Nanobody substitutions against a DUF892 family protein

The target is a DUF892 family protein from Pseudomonadota.

Target sequence: MEMTMQLSRTVKGQEEIFNLGHTLRPKYRQLLFCIGNGISFGELCSKHPKCVEIESMVNELLQTGFIQSLRNMTSAEPDTSAASAPATAAIAAPAQVAGSLDDAQAYAMEFIATLVGTKSPAYKQMSAVQDIAGFKALLPMCRKVIAAVASPHQAAEMETGALQRLGA

Starting nanobody sequence: QVQLQESGGGLVQPGGSLRLSCAASGTPLLGFMVGWYRQAPGKERELVASIRRRGRAYYAESVEGRFTISRDNVKNTLYLQMNSLKPEDTAMYYCRDYVDDSWGQGTQVTVSS

Predicted complex (target, then binder):
Amino acid sequence: MEMTMQLSRTVKGQEEIFNLGHTLRPKYRQLLFCIGNGISFGELCSKHPKCVEIESMVNELLQTGFIQSLRNMTSAEPDTSAASAPATAAIAAPAQVAGSLDDAQAYAMEFIATLVGTKSPAYKQMSAVQDIAGFKALLPMCRKVIAAVASPHQAAEMETGALQRLGA
Amino acid sequence: QVQLQESGGGLVQPGGSLRLSCAASGTPLLGFMVGWYRQAPGKERELVASIRRRGRAYYAESVEGRFTISRDNVKNTLYLQMNSLKPEDTAMYYCRDYVDDSWGQGTQVTVSS
């Protein structure tokens, strides 16, 4: 498998992690979480000492449709000017993250569960949120906890994705 | 801590139906996400269905279209309606509250002619 191969979650992969699709074994779910919205195979391997095992798991996730490989565009010129760059994603209704408190709450809970733990006060408090105002009031604390325990980058990723799902 | 008590299991013929119940006692009530798992002899426990507080549900592919999960937040009870039962549905069925990480003691479902 090429080290420059770009990997990302499919819609199926996003559903598995963020929308109640808990069908994968924990080891595979963790890998799927790490792949996120884009990572090279080489970068993924640098984070794991057993690259051969990671390659096998990545191949299985590809075959079962939880992740996809992107074309290596380094051999083709990326456009920069010419005609518009019309990556017009037709409005694929699947991006119905607009205004769903339920989806935003589940998203944030998954980050906290994976990075901080389900025994943490942050997880318990996020799980108890009942309305949008409560969610927005709690989110800064959850971001601070993730930044301290994991990284500021992951905290920002959680906050951005949660707010996108909420439609803020 | 929430305590979970399953009921409604039993012996049924192929094609039959059963309705499982999981009553939550103590406080707090059923959490944000609750679900049904099952474990057949010699197999690992597997997710059957889960449901969020506001009713959004997920089903394992093997049961979709035949099973229906629901929750009554007033009675604090989780349900699993199982229709068109098959021998491969034979298992011990468990209720889980994900937030409290609590499990019930299980109810046996046996599907045989």

All structures here, and all verdicts on whether binding rises, falls or holds, are computed rather than measured.

1. Q: The binder's Y58 rests on target L20, G21 and T23, its Y98 grazes target Y123, and its A57 has no steady contact. Would A to F at position 57, Y to W at 58 and Y to K at 98 hurt binding? A: Yes, they are predicted to hurt badly. No reliable pose emerges, so contacts cannot explain why. The starting nanobody remains the working design.

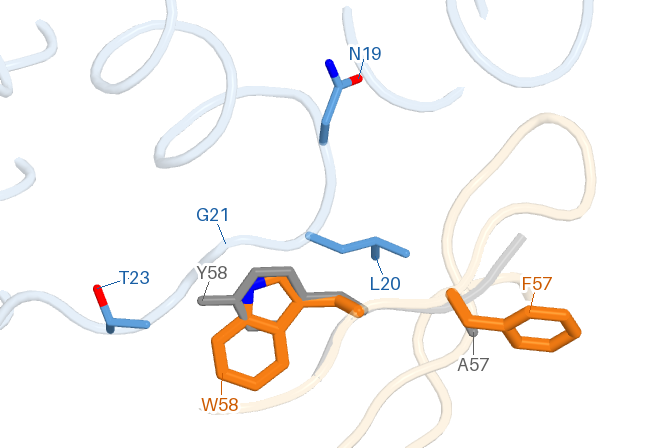
Y to W at 58 and A to F at 57 near target N19, L20, G21 and T23, with old side chains gray, new ones orange and target residues blue. Here and below, any dashes link polar atoms that lie close in one sampled model; a bond that most other predictions lack is treated as absent in the text.

2. Q: The binder's V99 touches target S127 and makes a backbone hydrogen bond to K124. Is binding worse after V to H at position 99, again with Y to W at 58 and Y to K at 98? A: No, predicted binding is far better, and this becomes the working design. H99 hydrogen-bonds to target E110 and Y123 and packs against A113, T118 and Y123. K98 forms a salt bridge with target E110 and bonds to the I17 backbone, while W58 covers target L20 and G21. Giving acidic E110 polar partners plausibly helps, though no substitution is isolated.

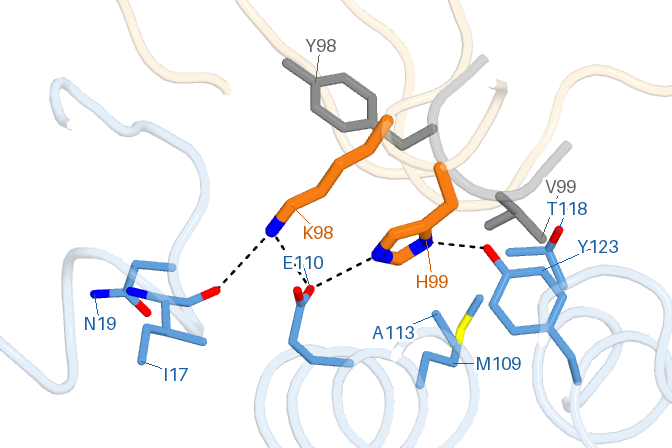
V to H at 99 and Y to K at 98, with target I17, E110 and Y123.

3. Q: The binder's R54 pairs with target D102, touches L101 and hydrogen-bonds to Q105 and the V129 backbone. Its D97 skims target Y123. How does a mutant with R to G at position 54 and D to G at 97 compare with the working design? A: It is predicted to underperform greatly, with no dependable pose. Glycine cannot replace arginine's charged contacts and may also loosen both loops.

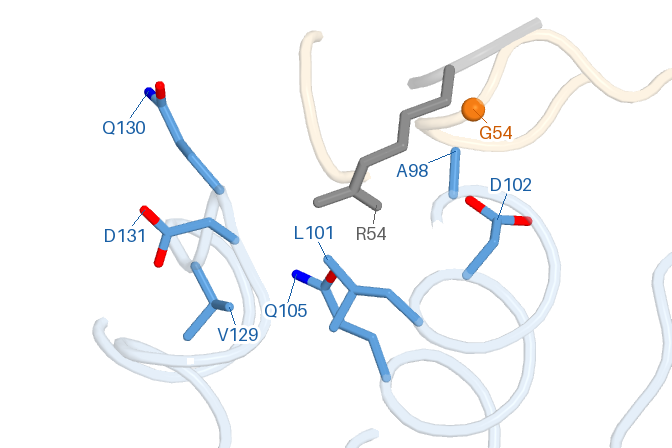
R to G at 54, with target L101, D102, Q105 and V129.

4. Q: The binder's R52 forms salt bridges with target D102 and D103, its R56 pairs with D103, and both touch target L20. Its R53 bonds to the target's S127 backbone. How do R to K at positions 52 and 53 and R to F at 56 alter recognition? A: Predicted recognition worsens sharply, leaving the binder's placement uncertain. Phenylalanine removes a charge, and lysine may lack the reach and hydrogen-bonding geometry of arginine.

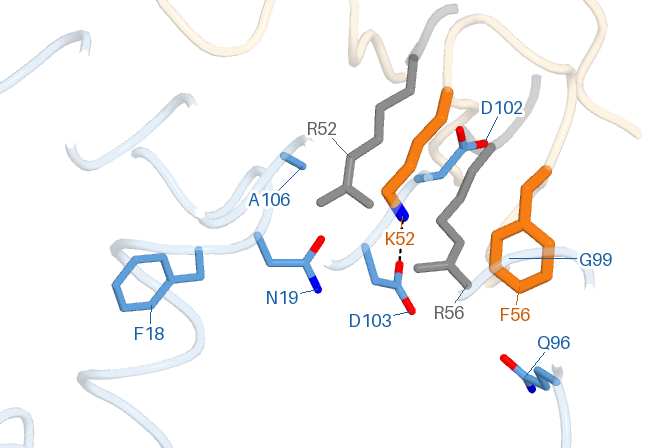
R to K at 52 and R to F at 56, with target D102 and D103.

5. Q: The binder's G31 has no stable contact, while its H99 bonds to target E110 and Y123. Would G to S at position 31 and H to V at 99 disrupt binding? A: Yes, modelled binding is severely disrupted. S31 finds no steady partner, V99 only leans on target Y123 and S127, and binder K98 loses its bonds to target I17 and E110. Losing histidine's polar ring probably unsettles the CDR3 loop, though serine may contribute.

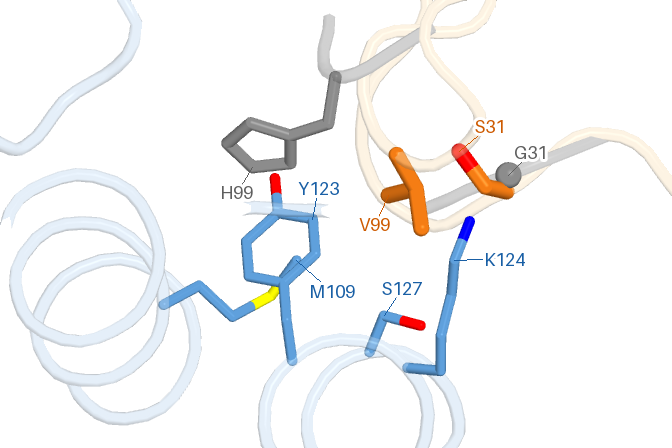
H to V at 99 and G to S at 31, with target Y123 and S127.

6. Q: The binder's R52 pairs with target D102 and D103, its R53 bonds to the target's S127 backbone, and its D97 brushes target Y123. Are R to K at position 52, R to T at 53 and D to S at 97 a gain, loss or wash? A: A large predicted loss, without a trustworthy pose. Replacing arginines in the CDR2 loop is again a plausible cause.

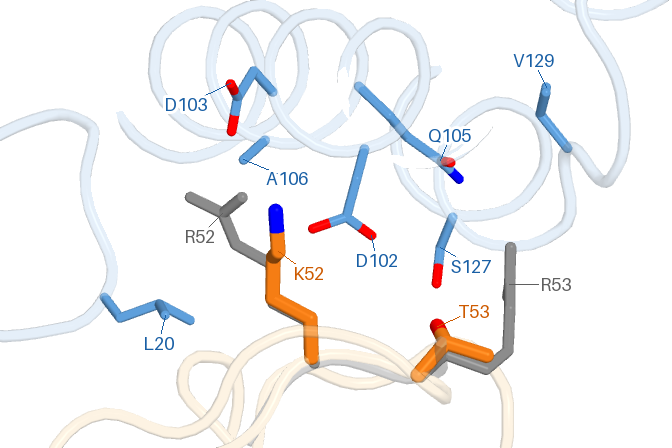
R to K at 52 and R to T at 53, with target D102, D103 and S127.

7. Q: The binder's W58 lies on target L20 and G21, and its H99 bonds to target E110 and Y123. Would W to G at position 58 and H to V at 99 hurt how it sticks? A: Yes, they are predicted to hurt. G58 hardly reaches target L20, V99 sits against target Y123 and S127, and binder K98 loses its bond to target I17. Lost hydrogen bonds and packing probably matter, but the contacts do not clearly explain why this drop is smaller than mutant 5's.

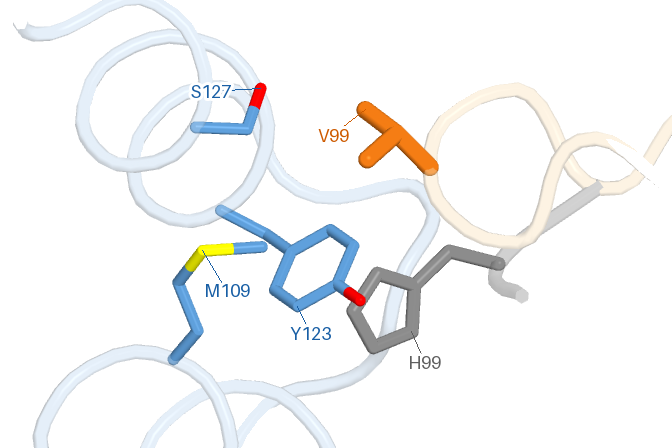
H to V at 99, with target M109, Y123 and S127.

8. Q: The binder's F32 nestles against target Q105, A106 and M109, while its R53 and R56 engage target S127 and D103, respectively. Is it a worse binder after F to Y at position 32, R to T at 53 and R to D at 56? A: Yes, it is predicted to bind far worse, and no convincing pose appears. Aspartate may repel target D103, and tyrosine's hydroxyl may be awkward to bury.

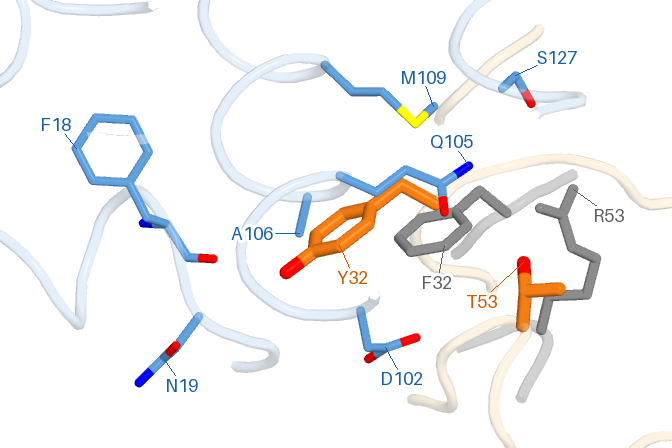
F to Y at 32 and R to T at 53, with target Q105, A106, M109 and S127.

9. Q: The binder's M33 touches target L20, and its K98 bonds to target E110 and the I17 backbone. How do M to E at position 33 and K to Y at 98 measure up? A: The mutant is predicted to outperform the working design, and replaces it. E33 keeps the L20 contact and hydrogen-bonds to target H22, while Y98 packs against and bonds to target H22 and R29. This polar network may outweigh the lost salt bridge, although neither substitution can be credited alone.

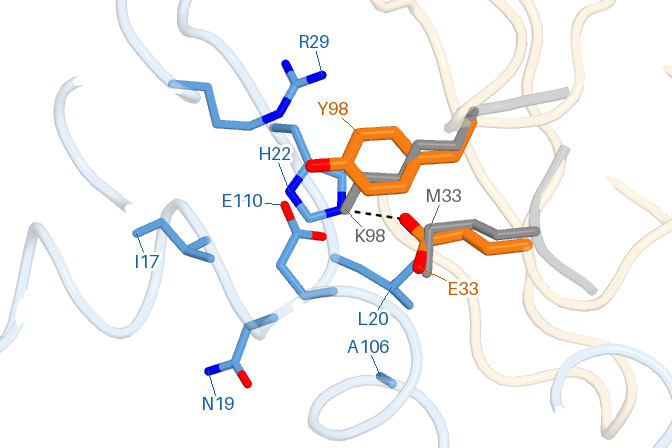
K to Y at 98 and M to E at 33, with target L20, H22 and R29.

10. Q: The binder's R54 now touches target L101, pairs with D102 and bonds to the Q130 backbone. Its A57 just reaches target L20. How do R to N at position 54 and A to F at 57 alter recognition? A: Computed recognition worsens greatly, with no reliable pose. Neutral asparagine cannot keep the salt bridge, and phenylalanine may crowd the loop.

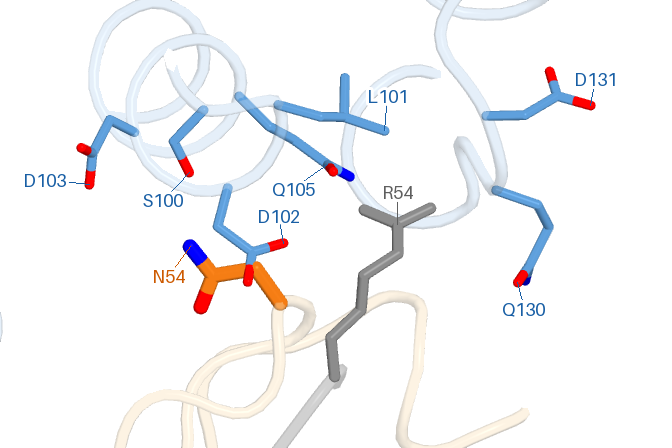
R to N at 54, with target L101, D102 and Q130.

11. Q: The binder's Y98 bonds to target H22 and R29. Would Y to K at position 98, added to R to N at 54 and A to F at 57, disrupt binding? A: Yes, predicted binding falls far below the working design's, and the pose is unresolved. Lysine, accommodated in mutant 2, apparently cannot offset the other two substitutions.

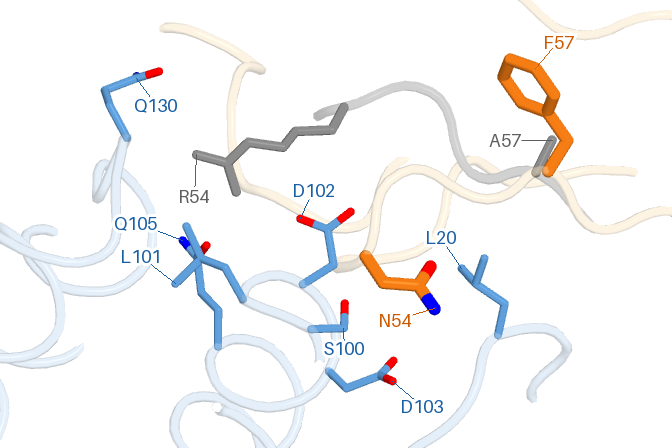
R to N at 54 and A to F at 57, with target L20, L101 and D102.

12. Q: The binder's F32 contacts target D102, Q105, A106 and M109, and its W58 covers target L20 and G21. Are F to L at position 32 and W to F at 58 a gain, loss or wash? A: A heavy predicted loss, with no credible placement. Both side chains stay hydrophobic but shrink, suggesting that size or shape matters at one or both sites.

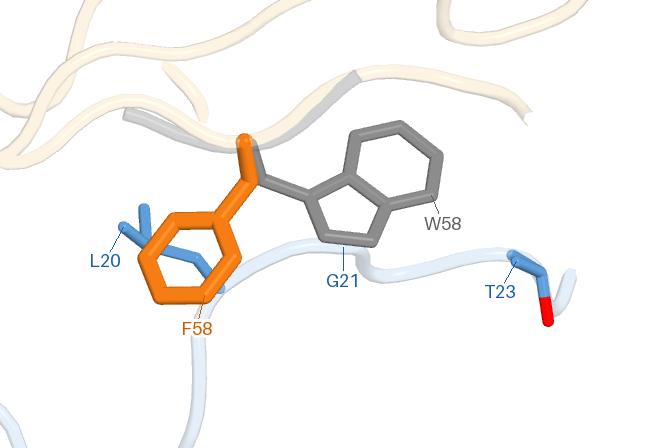
W to F at 58, with target L20, G21 and T23.

13. Q: The binder's R52 pairs with target D103 and bonds to the F18 backbone, while its Y98 bonds to target H22 and R29. Would R to V at position 52 and Y to F at 98 hurt binding? A: Yes, they are expected to hurt greatly, and no firm pose is found. Both remove hydrogen-bonding groups, so either could be responsible.

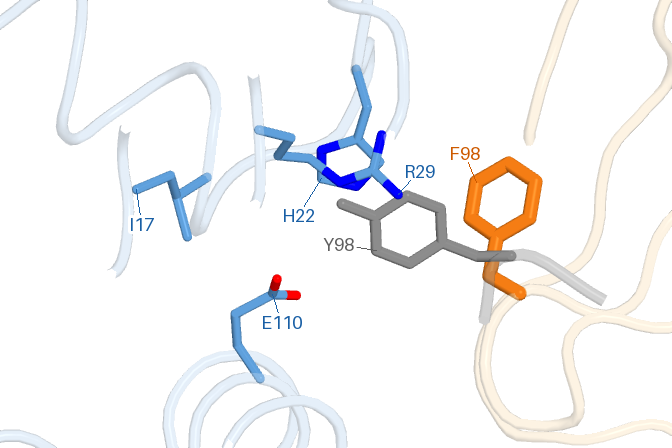
Y to F at 98, with target H22 and R29.

14. Q: The binder's G31 grazes target S127, its R54 pairs with target D102, and its Y98 engages target H22 and R29. Is binding worse after G to R at position 31, R to Y at 54 and Y to G at 98? A: Yes, modelled binding is far worse, with no dependable pose. Removing two well-connected side chains is a likely cause, and added bulk at 31 may contribute.

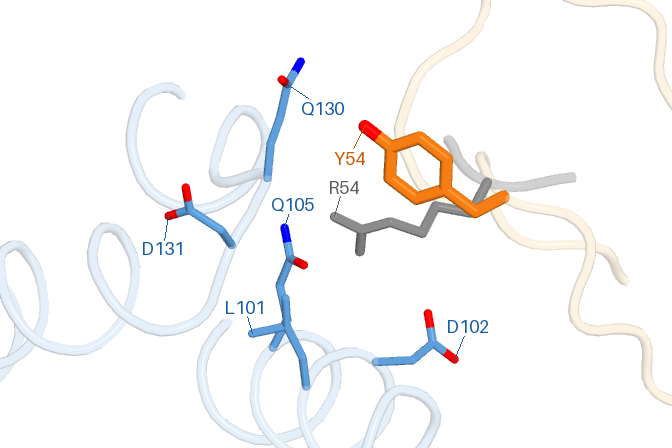
R to Y at 54, with target L101, D102 and Q130.

15. Q: The binder's W58 rests on target L20 and G21, and its Y98 on target H22 and R29. How do W to M at position 58 and Y to R at 98 measure up? A: The mutant is predicted to outperform the working design, and takes its place. The binder shifts, setting M58 against target Q6, L70, R71 and N72. R98 pairs with target E110 and hydrogen-bonds to N37 and the G36 backbone. Binder E33 trades target L20 and H22 for N37, while framework Y37 and L47 meet target V11 and L70. Arginine's reach and methionine's flexibility may together suit this new seating.

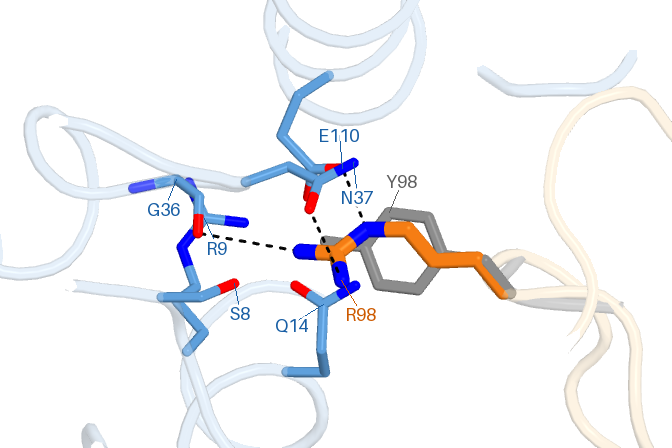
Y to R at 98, with target G36, N37 and E110.

16. Q: The binder's M58 lies along target L70 to N72, and its R98 and H99 both engage target E110. How do M to Y at position 58, R to Y at 98 and H to V at 99 alter recognition? A: Predicted recognition worsens steeply. The pose shifts again: Y58 returns to target L20 and G21, Y98 only brushes target Y123, and V99 touches target S127. Losing both E110 partners and the recent framework contacts probably explains it.

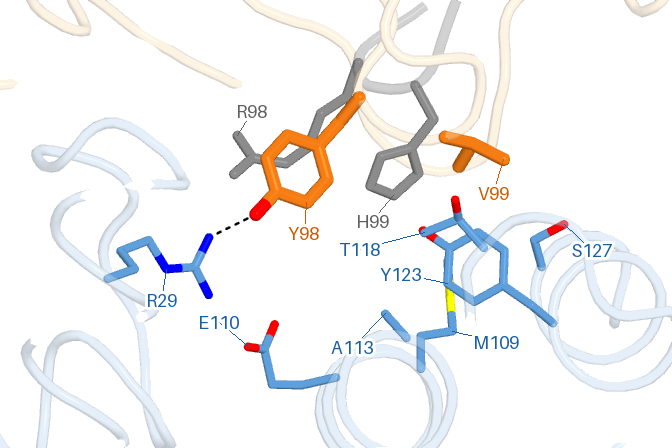
H to V at 99 and R to Y at 98, with target E110, Y123 and S127.

The best design is mutant 15, predicted to bind far better than the start. It carries M to E at position 33, Y to M at 58, Y to R at 98 and V to H at 99.

Final sequence: QVQLQESGGGLVQPGGSLRLSCAASGTPLLGFEVGWYRQAPGKERELVASIRRRGRAMYAESVEGRFTISRDNVKNTLYLQMNSLKPEDTAMYYCRDRHDDSWGQGTQVTVSS

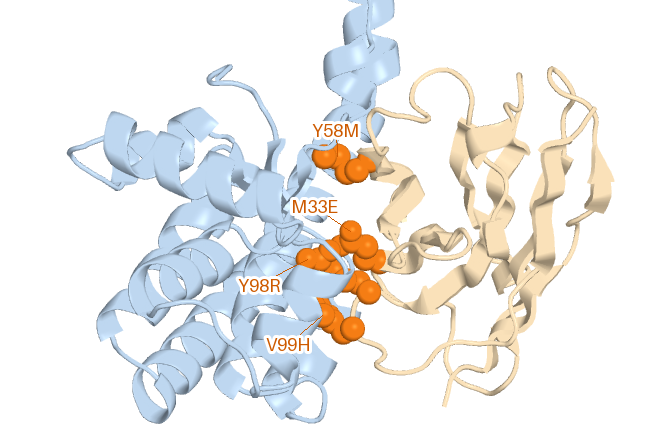
The whole final complex, with the target pale blue, the binder pale orange and side chains that differ from the start as orange spheres.

The predictions favor a binder that meets this target's acidic residues with positive charges and hydrogen-bond donors. That means arginines at 52, 54 and 56 facing target D102 and D103, and arginine at 98 with histidine at 99 facing target E110. They also favor keeping binder F32 against target A106 and M109, and binder R53 at the target's S127 backbone. In the final pose, glutamate at 33 bonds to target N37, and flexible methionine at 58 packs along target L70 to N72. Position 98 is adaptable, with lysine, tyrosine and arginine each finding partners in some context.

Combinations that replace the CDR2 arginines (even with lysine), alter G31, F32 or D97, put phenylalanine at 57 or restore valine at 99 are all disfavored. Because every mutant combines substitutions, these preferences for individual positions remain inferences.